Side-chain changes at a modelled antibody interface with a Brix domain protein

The target was the probable Brix domain-containing ribosomal biogenesis protein of Pyrococcus abyssi. The site considered here comprised parts of its helices, strands and loops.

Target sequence: MMLITTSHRPTRRTRSFGHDLERVFPNSLYMTRGKKTIQELLMEAYDRGYERLLIINVWKGNPLKMTFIKVHPDDWGYLGYLYLHGVKLQREMGFRGLNPIREDMPLVVTTAKRVGLDHLAFAQVFSELTTGKFVPRGDKSLLSIADKYNTDVLAVIERHPRGIVVNFYRLDVTKERAVGPLINVKIWIMEDGRRWDYKEAFGIKVKPRRKEGEAEEGARKDSH

Starting antibody Fv: VH: QVELVQSGAEVKKPGESLKISCKGSGYSFTDYWIGWVRQAPGKGLEWMGIIYPGDSDTRYSPSFQGQVTISADKSISTAYLQWSSLKASDTAMYYCARLSGEYLDAFDIWGQGTLVTVSS VL: DIALTQPASVSGSPGQSITISCTGTSSDVGGYDYVSWYQQHPGKAPKLMIYEVSNRPSGVSNRFSGSKSGNTASLTISGLQAEDEADYYCSSYTSSSTYVVFGGGTKLTVL

This is the structural model for those sequences.
């Protein structure tokens, strides 16, 4: 499904998040970043037969951005980005030592039953980013969806007060609650121009920034 | 029976305030988004905004942000659309509609409409 | 905001088929499968006819069908009847700050 790695110099929390994702994205691999470039990572992903490259970026010690890249020898490109409020790790949800999924099954992307328009839209976007199969929830149970699509793993898009949440179920582990990780999304951006921002969605007023793209302290343009 | 029943027609003068209502019955009111849609005389439908009565999560079309207030009282299963100062251009039919939890873009139940007339 | 583009009017004779177009952008009709169609008779509230591009709610005649290609959705009404004379609106989810956008509406006349 995908090759998962980090920005350079990841924290323990970021590595844990990458391993948690490895356990909920079928046929996926977490790989240490080391000194590898994006082009080297793309070649590794292609050679191993992955369709996506996922990079987890660290900011102030936390996994705050996920970058999704289409893997193709002649037509690779950035697909989109998730900017996060935060994550909750599987161990913080009470689950440790889960095995990766090596069986031929899809990731199903669906929603909680009573979500808003932006959650339904994000479910489709998330399925595109991950190569998951989007299944509209309706009044169906997660078990009935899993049985129909022959899978044990579901990403469920949920409502939260200030964001869009992705929560992962592994029905081979338990049928009663999510195993995580939990991802709280504050902004998502697709390279085709589709986007969402929690501040616009929730009517949150923010102070005017100085120049956008040039935040004062640590927001420098990296060297060209 | 699932239905949305709106308050009666209103005749107002510019500068007056107004609050119109939409009462839901026959379903779990707090579990479904309620949207407001304007239709000016002889014109099409315009989406104004939406509320989730369960937690009062409220979203507005940019054209209506700051122009109206959408609210709900979940204890009486009622949503509201409110103006602090009406304009003649607010003359229109106003519908409330329930957004289906199954259909992202589908208003499956509509109120009968409230005609608001604003004239001198 | 910007309404989805529909023809102002269409007409057909009883028994014929007609198609009403609804053109948007990659940020709405082209980007999502969340397109619906509403029928509105004079003095009445709109009625949902099609959801998710091509699905019919229970109780809607199979003479009504929906489809999409690129940025254009279409409502097709086969076997036209006098009762089909109404205004028809498409709507779509949009990734702009609006969430929902309606088409301008199409008046269908049955000759």
């Amino acid at each position: 499904m995908m090759l998962i790695t980090t920005s350079h110099r990841p924290t323990r929390r970021t590595r844990s998040f990458g391993h948690d994702l490895e356990r909920v994205f079928p046929n996926s691999l977490y790989m240490t970043r080391g000194k590898k470039t994006i082009q080297e990572l793309l070649m590794e992903a292609y050679d191993r037969g992955y369709e996506r490259l996922l990079i987890i970026n660290v900011w102030k010690g936390n996994p705050l951005k996920m970058t999704f890249i289409k893997v193709h020898p002649d037509d690779w490109g950035y697909l989109g980005y998730l900017y996060l409020h935060g994550v909750k790790l599987q161990r913080e949800m009470g689950f440790r030592g889960l095995n990766p999924i090596r069986e031929d099954m899809p990731l199903v992307v669906t929603t909680a039953k009573r979500v808003g328009l932006d959650h339904l839209a994000f479910a489709q976007v998330f399925s595109e980013l991950t190569t998951g199969k989007f299944v509209p929830r309706g009044d169906k149970s997660l078990l009935s969806i899993a049985d129909k699509y022959n899978t044990d793993v579901l990403a469920v898009i949920e409502r939260h007060p200030r964001g869009i949440v992705v929560n992962f179920y592994r029905l081979d582990v338990t049928k009663e609650r999510a195993v995580g990780p939990l991802i709280n999304v504050k902004i998502w951006i697709m390279e085709d121009g589709r986007r969402w921002d929690y501040k616009e969605a929730f009517g949150i007023k923010v102070k005017p920034r100085r120049k956008e793209g040039e935040a004062e302290e640590g927001a420098r343009k990296d060297s060209h | 029976q699932v239905e949305l029943v709106q308050s009666g027609a209103e005749v107002k003068k510019p500068g007056e305030s107004l609050k119109i209502s939409c009462k839901g019955s026959g379903y779990s009111f707090t579990d479904y988004w309620i949207g407001w849609v304007r239709q000016a005389p002889g014109k099409g439908l315009e989406w104004m905004g939406i509320i989730y009565p369960g937690d009062s999560d409220t979203r507005y079309s940019p054209s209506f942000q700051g122009q109206v207030t959408i609210s709900a009282d979940k204890s009486i299963s009622t949503a509201y659309l409110q103006w602090s100062s009406l304009k003649a251009s607010d003359t229109a039919m106003y519908y409330c509609a329930r957004l289906s939890g199954e259909y992202l873009d589908a208003f499956d139940i509509w109120g009968q409409g409230t005609l608001v007339t604003v004239s001198s | 905001d910007i309404a989805l583009t529909q023809p102002a009017s269409v007409s057909g004779s009883p028994g014929q088929s007609i198609t009403i177009s609804c053109t948007g952008t990659s940020s709405d009709v082209g980007g999502y499968d969340y397109v619906s169609w509403y029928q509105q008779h004079p003095g009445k509230a709109p009625k949902l006819m099609i959801y998710e591009v091509s699905n019919r709610p229970s109780g809607v005649s199979n003479r009504f069908s929906g489809s999409k290609s690129g940025n254009t959705a279409s409502l097709t009404i086969s076997g036209l009847q006098a009762e089909d004379e109404a205004d028809y609106y498409c709507s779509s989810y949009t990734s702009s700050s609006t969430y929902v956008v309606f088409g301008g509406g199409t008046k269908l006349t049955v000759l």

All structures were computer models, and every effect on binding was predicted from them rather than measured. Antibody residues are marked VH or VL and numbered sequentially along each chain.

The first mutant changed D to Y at position 55 and L to W at position 104 of VH. The starting design had no reliable pose from which to assign contacts. Predicted affinity stayed equally poor, and the added aromatic rings produced no settled interface.

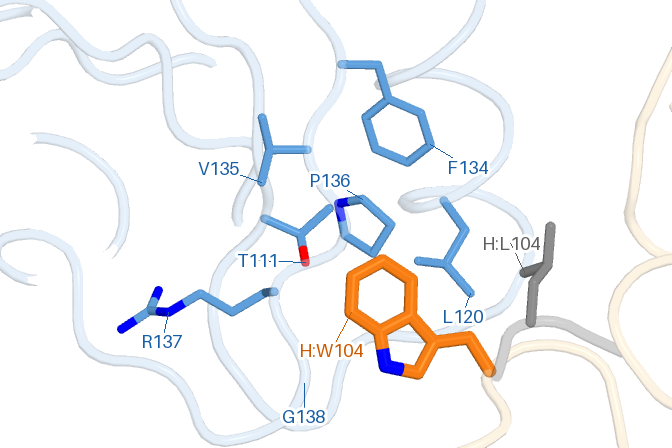
VH L to W at position 104 beside target L120, F134 and P136, with the old side chain gray, the new orange and the target blue. Each close-up shows one of several predicted models, with close polar atoms joined by dashes; the text goes by what most predictions agree on, which may be fewer bonds.

The next paired R to F at position 59 of VH with Y to M at position 32 of VL. Predicted affinity was no better, and the pose remained uncertain.

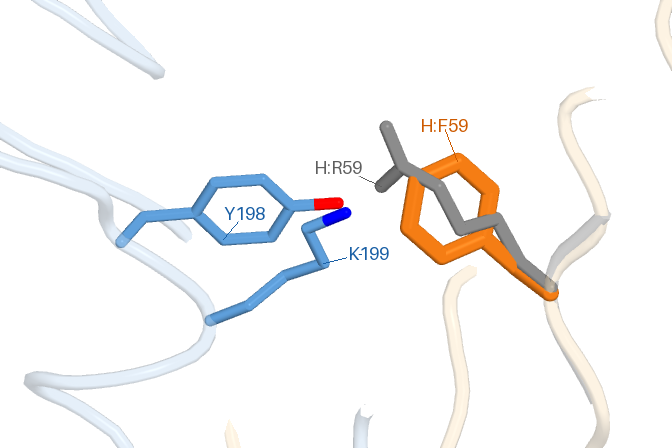
VH R to F at position 59 near target Y198 and K199, with the old binder laid onto the new pose.

In CDR-H3, S to Y at position 100 of VH accompanied Y to L at position 103. Predicted affinity again stayed poor, with no dependable pose, so the starting design remained the current lead.

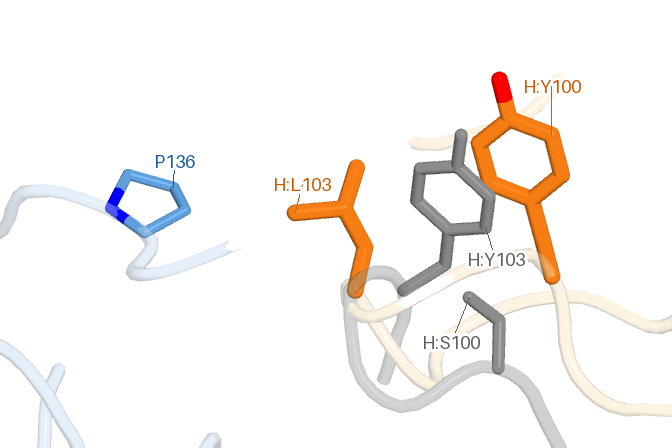
VH S to Y at position 100 and Y to L at position 103, with target P136.

The same Y to L at position 103 was then combined with I to Y at position 50 of VH. Predicted affinity increased, and this mutant became the current lead. A defined pose emerged, in which VH Y50 of CDR-H2 lay against target L117 and hydrogen-bonded to its backbone, while VH L103 made no lasting contact. Tyrosine plausibly suited this spot by offering both a nonpolar ring and a hydroxyl, although neither change was tested alone.

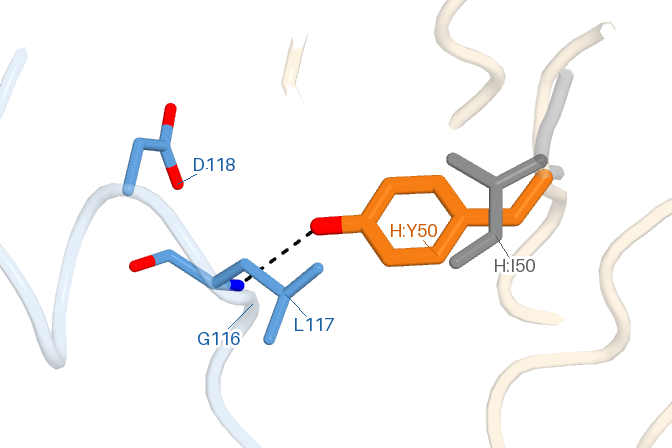
VH I to Y at position 50, with target G116, L117 and D118.

Three changes followed together: W to E at position 33 and Y to D at position 52 of VH, and D to H at position 33 of VL. VH W33 had covered target V115 and G116 and hydrogen-bonded to the V115 backbone. VH Y52 had rested against target R114 and R159, and the VL D33 backbone had bonded to target Q124. Predicted affinity fell sharply, and no reliable pose remained. Small carboxylates probably could not replace the two broad aromatic surfaces, though the VL change may have contributed.

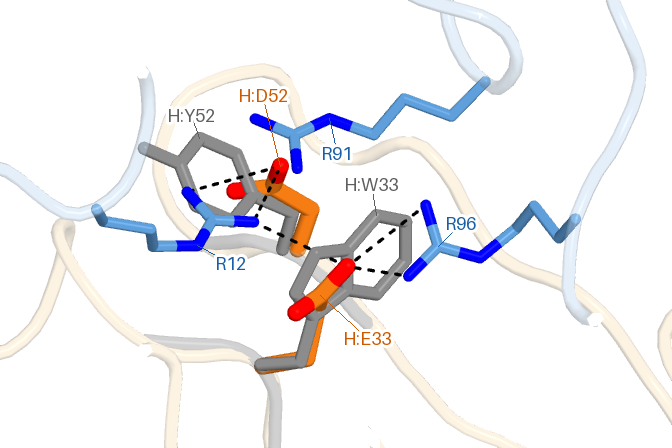
VH W to E at position 33 and Y to D at position 52 near target R12, R91 and R96, with the old binder laid onto the new pose.

Another mutant combined Y to I at position 50 of VH with Y to W at position 34 of VL. These tyrosines had contacted target L117 and L120, respectively, each hydrogen-bonding to its leucine's backbone. A large decrease in predicted affinity followed, and the pose became uncertain. Losing both hydroxyls was a plausible cause, as was crowding by tryptophan.

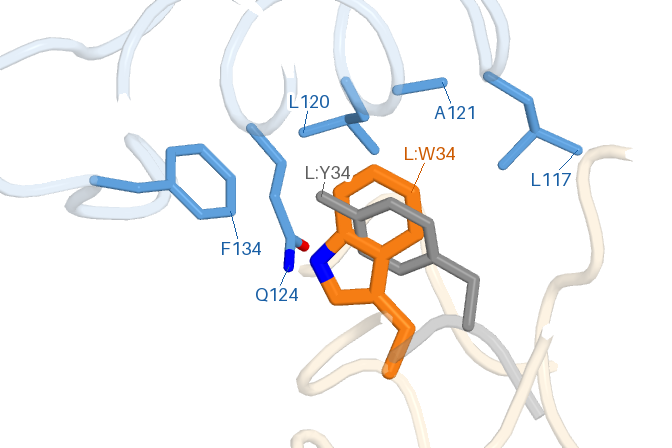
VL Y to W at position 34, with target L117, L120, A121 and Q124.

CDR-H3 of VH then received four changes: L to H at position 99, L to I at position 103, L to T at position 104 and D to P at position 105. VH L99 had contacted target L117, and VH L104 target L120 and G138. VH D105 had grazed both target leucines, while VH L103 had no steady partner. Predicted affinity rose greatly, and all four changes were carried forward.

VH H99 still met target L117, VH I103 and P105 only brushed the target, and VH T104 made no stable contact. The unchanged VH E102, however, gained contact with target K113 and hydrogen bonds to the backbone of target R114 and V115, while VL G31 lost a bond to target Q124. The changes may have jointly reshaped the loop to present VH E102, perhaps helped by the rigidity of proline.

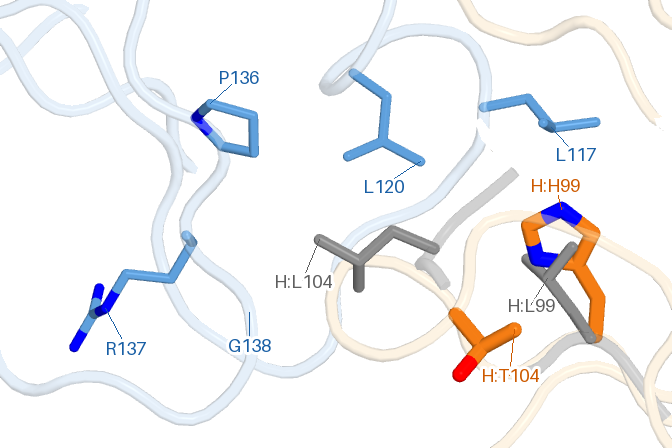
VH L to H at position 99 and L to T at position 104, with target L117, L120 and G138.

G to D at position 54 of VH altered a CDR-H2 residue with no consistent target contact. Predicted affinity decreased. The aspartate found no partner either. VL S95 gained contact with target W188, but VH W33 lost its bond to target V115, and VL Y93 its packing against target D118. Glycine may have allowed a loop shape that aspartate disturbed.

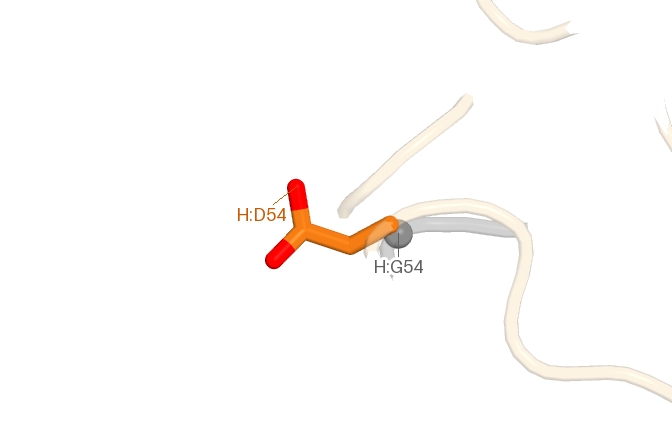
VH G to D at position 54, with no target residue close enough to draw.

In CDR-L3, S to N at position 97 of VL replaced a serine that grazed target E200. Predicted affinity was essentially unchanged, and the current lead was kept. The amide hydrogen-bonded to target R195 and E200, while VL Y93 lost its packing against target D118. The new bonds may have done little more than replace bonds to water.

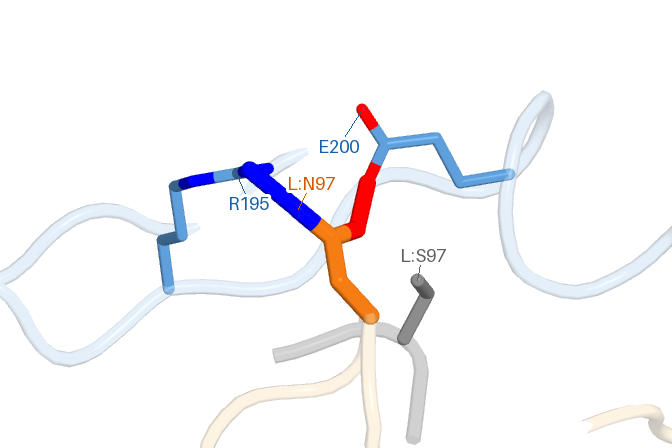
VL S to N at position 97, with target R195 and E200.

That change was next paired with D to N at position 33 of VL, whose backbone bonded to target Q124. Predicted affinity held about level, and neither change was retained. VL N33 kept the bond and lay against Q124, while VL N97 engaged target R195, W196, D197 and E200. Losses elsewhere, including the packing of VL Y93 and Y99 against target D118, may have offset these gains.

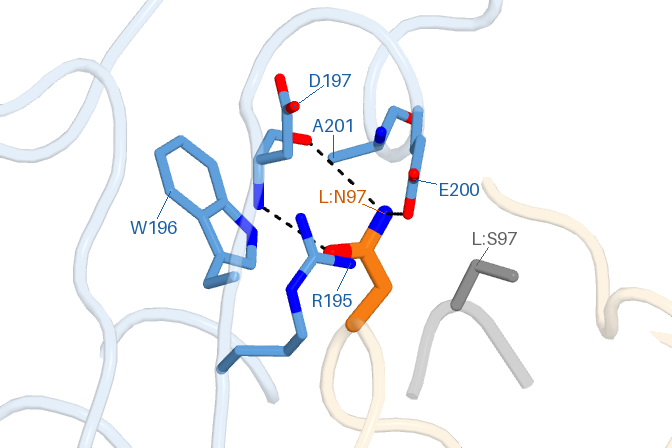
VL S to N at position 97, with target R195, W196, D197 and E200.

E to Q at position 102 of VH neutralised a residue that contacted target K113, R137 and G138 and bonded to the backbone of target R114 and V115. Predicted affinity scarcely moved, leaving the current lead in place. Glutamine only skimmed target K113 and G138, but other contacts rearranged, including a new bond from VH Y52 to target R114. Such compensation may have made the glutamate dispensable, which cautioned against crediting it alone for the earlier CDR-H3 gain.

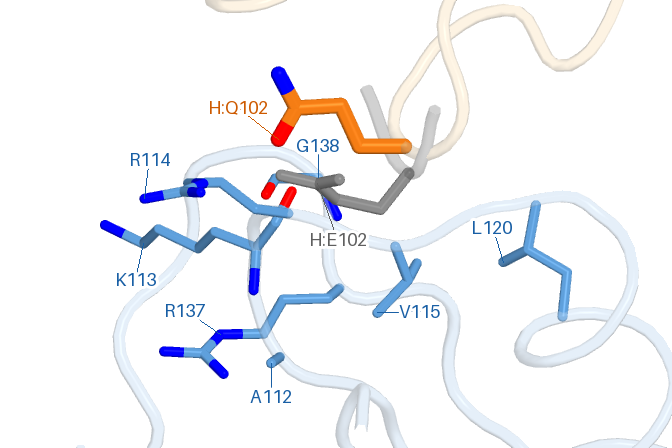
VH E to Q at position 102, with target K113, R114, V115 and G138.

Y to M at position 34 of VL removed a CDR-L1 tyrosine that touched target L120 and Q124 and bonded to the L120 backbone. Predicted affinity rose, and the mutant became the current lead. Methionine gave up the hydrogen bond but nestled against target L117, L120 and A121. Its flexible nonpolar chain probably fitted this hydrophobic helical patch better than a rigid ring.

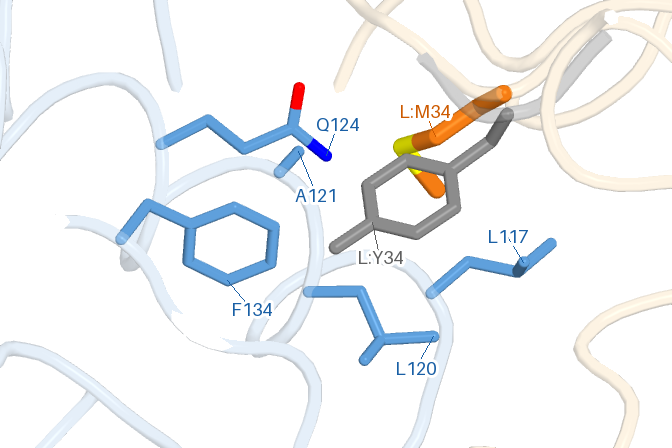
VL Y to M at position 34, with target L117, L120 and A121.

In CDR-H1, D to Q at position 31 of VH replaced an aspartate that lay against target R114 and formed a salt bridge with it. Predicted affinity fell. Glutamine still touched and hydrogen-bonded to the arginine, and VH E102 gained a salt bridge to it. A neutral amide was apparently a poor substitute for charge at this position.

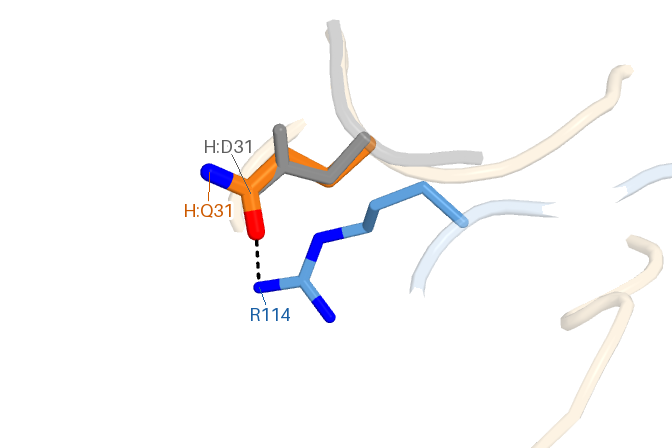
VH D to Q at position 31, with target R114.

D to A at position 33 of VL shortened the residue whose backbone bonded to target Q124. The decrease in predicted affinity was large. Alanine made no steady contact and the pose shifted. Despite new CDR-H1 contacts with target R114, VH D31 lost its salt bridge and VH H99 left target L117. Since asparagine had been tolerated in a double mutant, a small polar side chain may have been needed to hold CDR-L1 in shape.

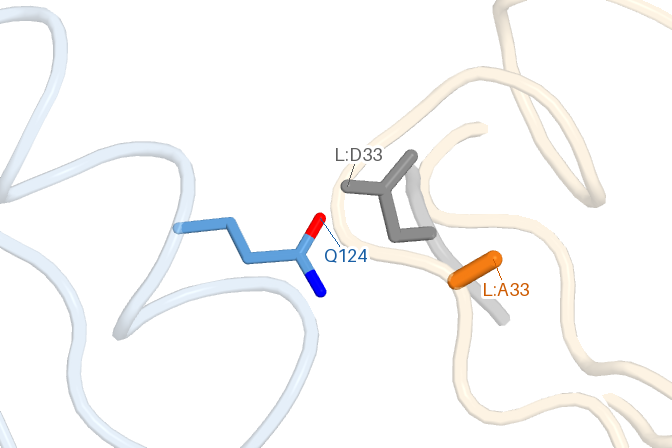
VL D to A at position 33, with target Q124.

The best design overall carried VH Y50, H99, I103, T104 and P105 with VL M34. Its predicted affinity was far above that of the start, and its interface was modelled with confidence.

Final Fv: VH: QVELVQSGAEVKKPGESLKISCKGSGYSFTDYWIGWVRQAPGKGLEWMGYIYPGDSDTRYSPSFQGQVTISADKSISTAYLQWSSLKASDTAMYYCARHSGEITPAFDIWGQGTLVTVSS VL: DIALTQPASVSGSPGQSITISCTGTSSDVGGYDMVSWYQQHPGKAPKLMIYEVSNRPSGVSNRFSGSKSGNTASLTISGLQAEDEADYYCSSYTSSSTYVVFGGGTKLTVL

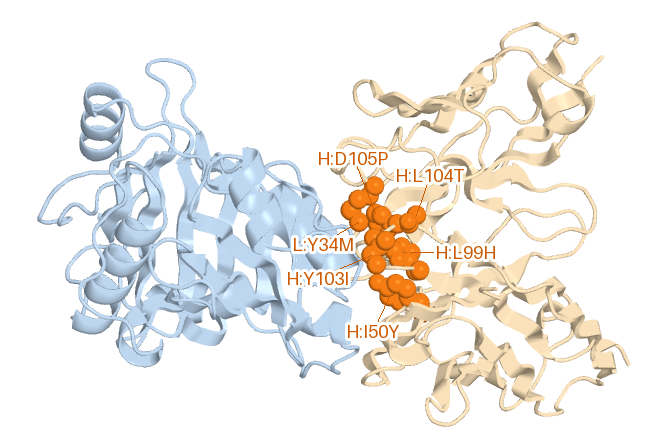
The final complex, with the target pale blue, the binder pale orange and side chains that differ from the start as orange spheres.

The predictions favored a binder that covered target L117, L120 and A121, with tyrosine at VH 50, flexible methionine at VL 34 and the four CDR-H3 changes kept as a set. Aromatic VH W33 and Y52 lined the neighbouring target loop, and VL Y93 and Y99 lay against target D118. Complementary charges surrounded this core. An acid was preferred at VH 31, facing target R114. VH D55 and D57 paired with target R159, and VH R59 with target D118, although these pairs were not tested individually. The predictions argued against replacing glycine with aspartate at VH 54, trimming VL 33 to alanine and, less certainly, exchanging interface aromatics for acids. Extra hydrogen bonds at VL 97 brought no predicted advantage.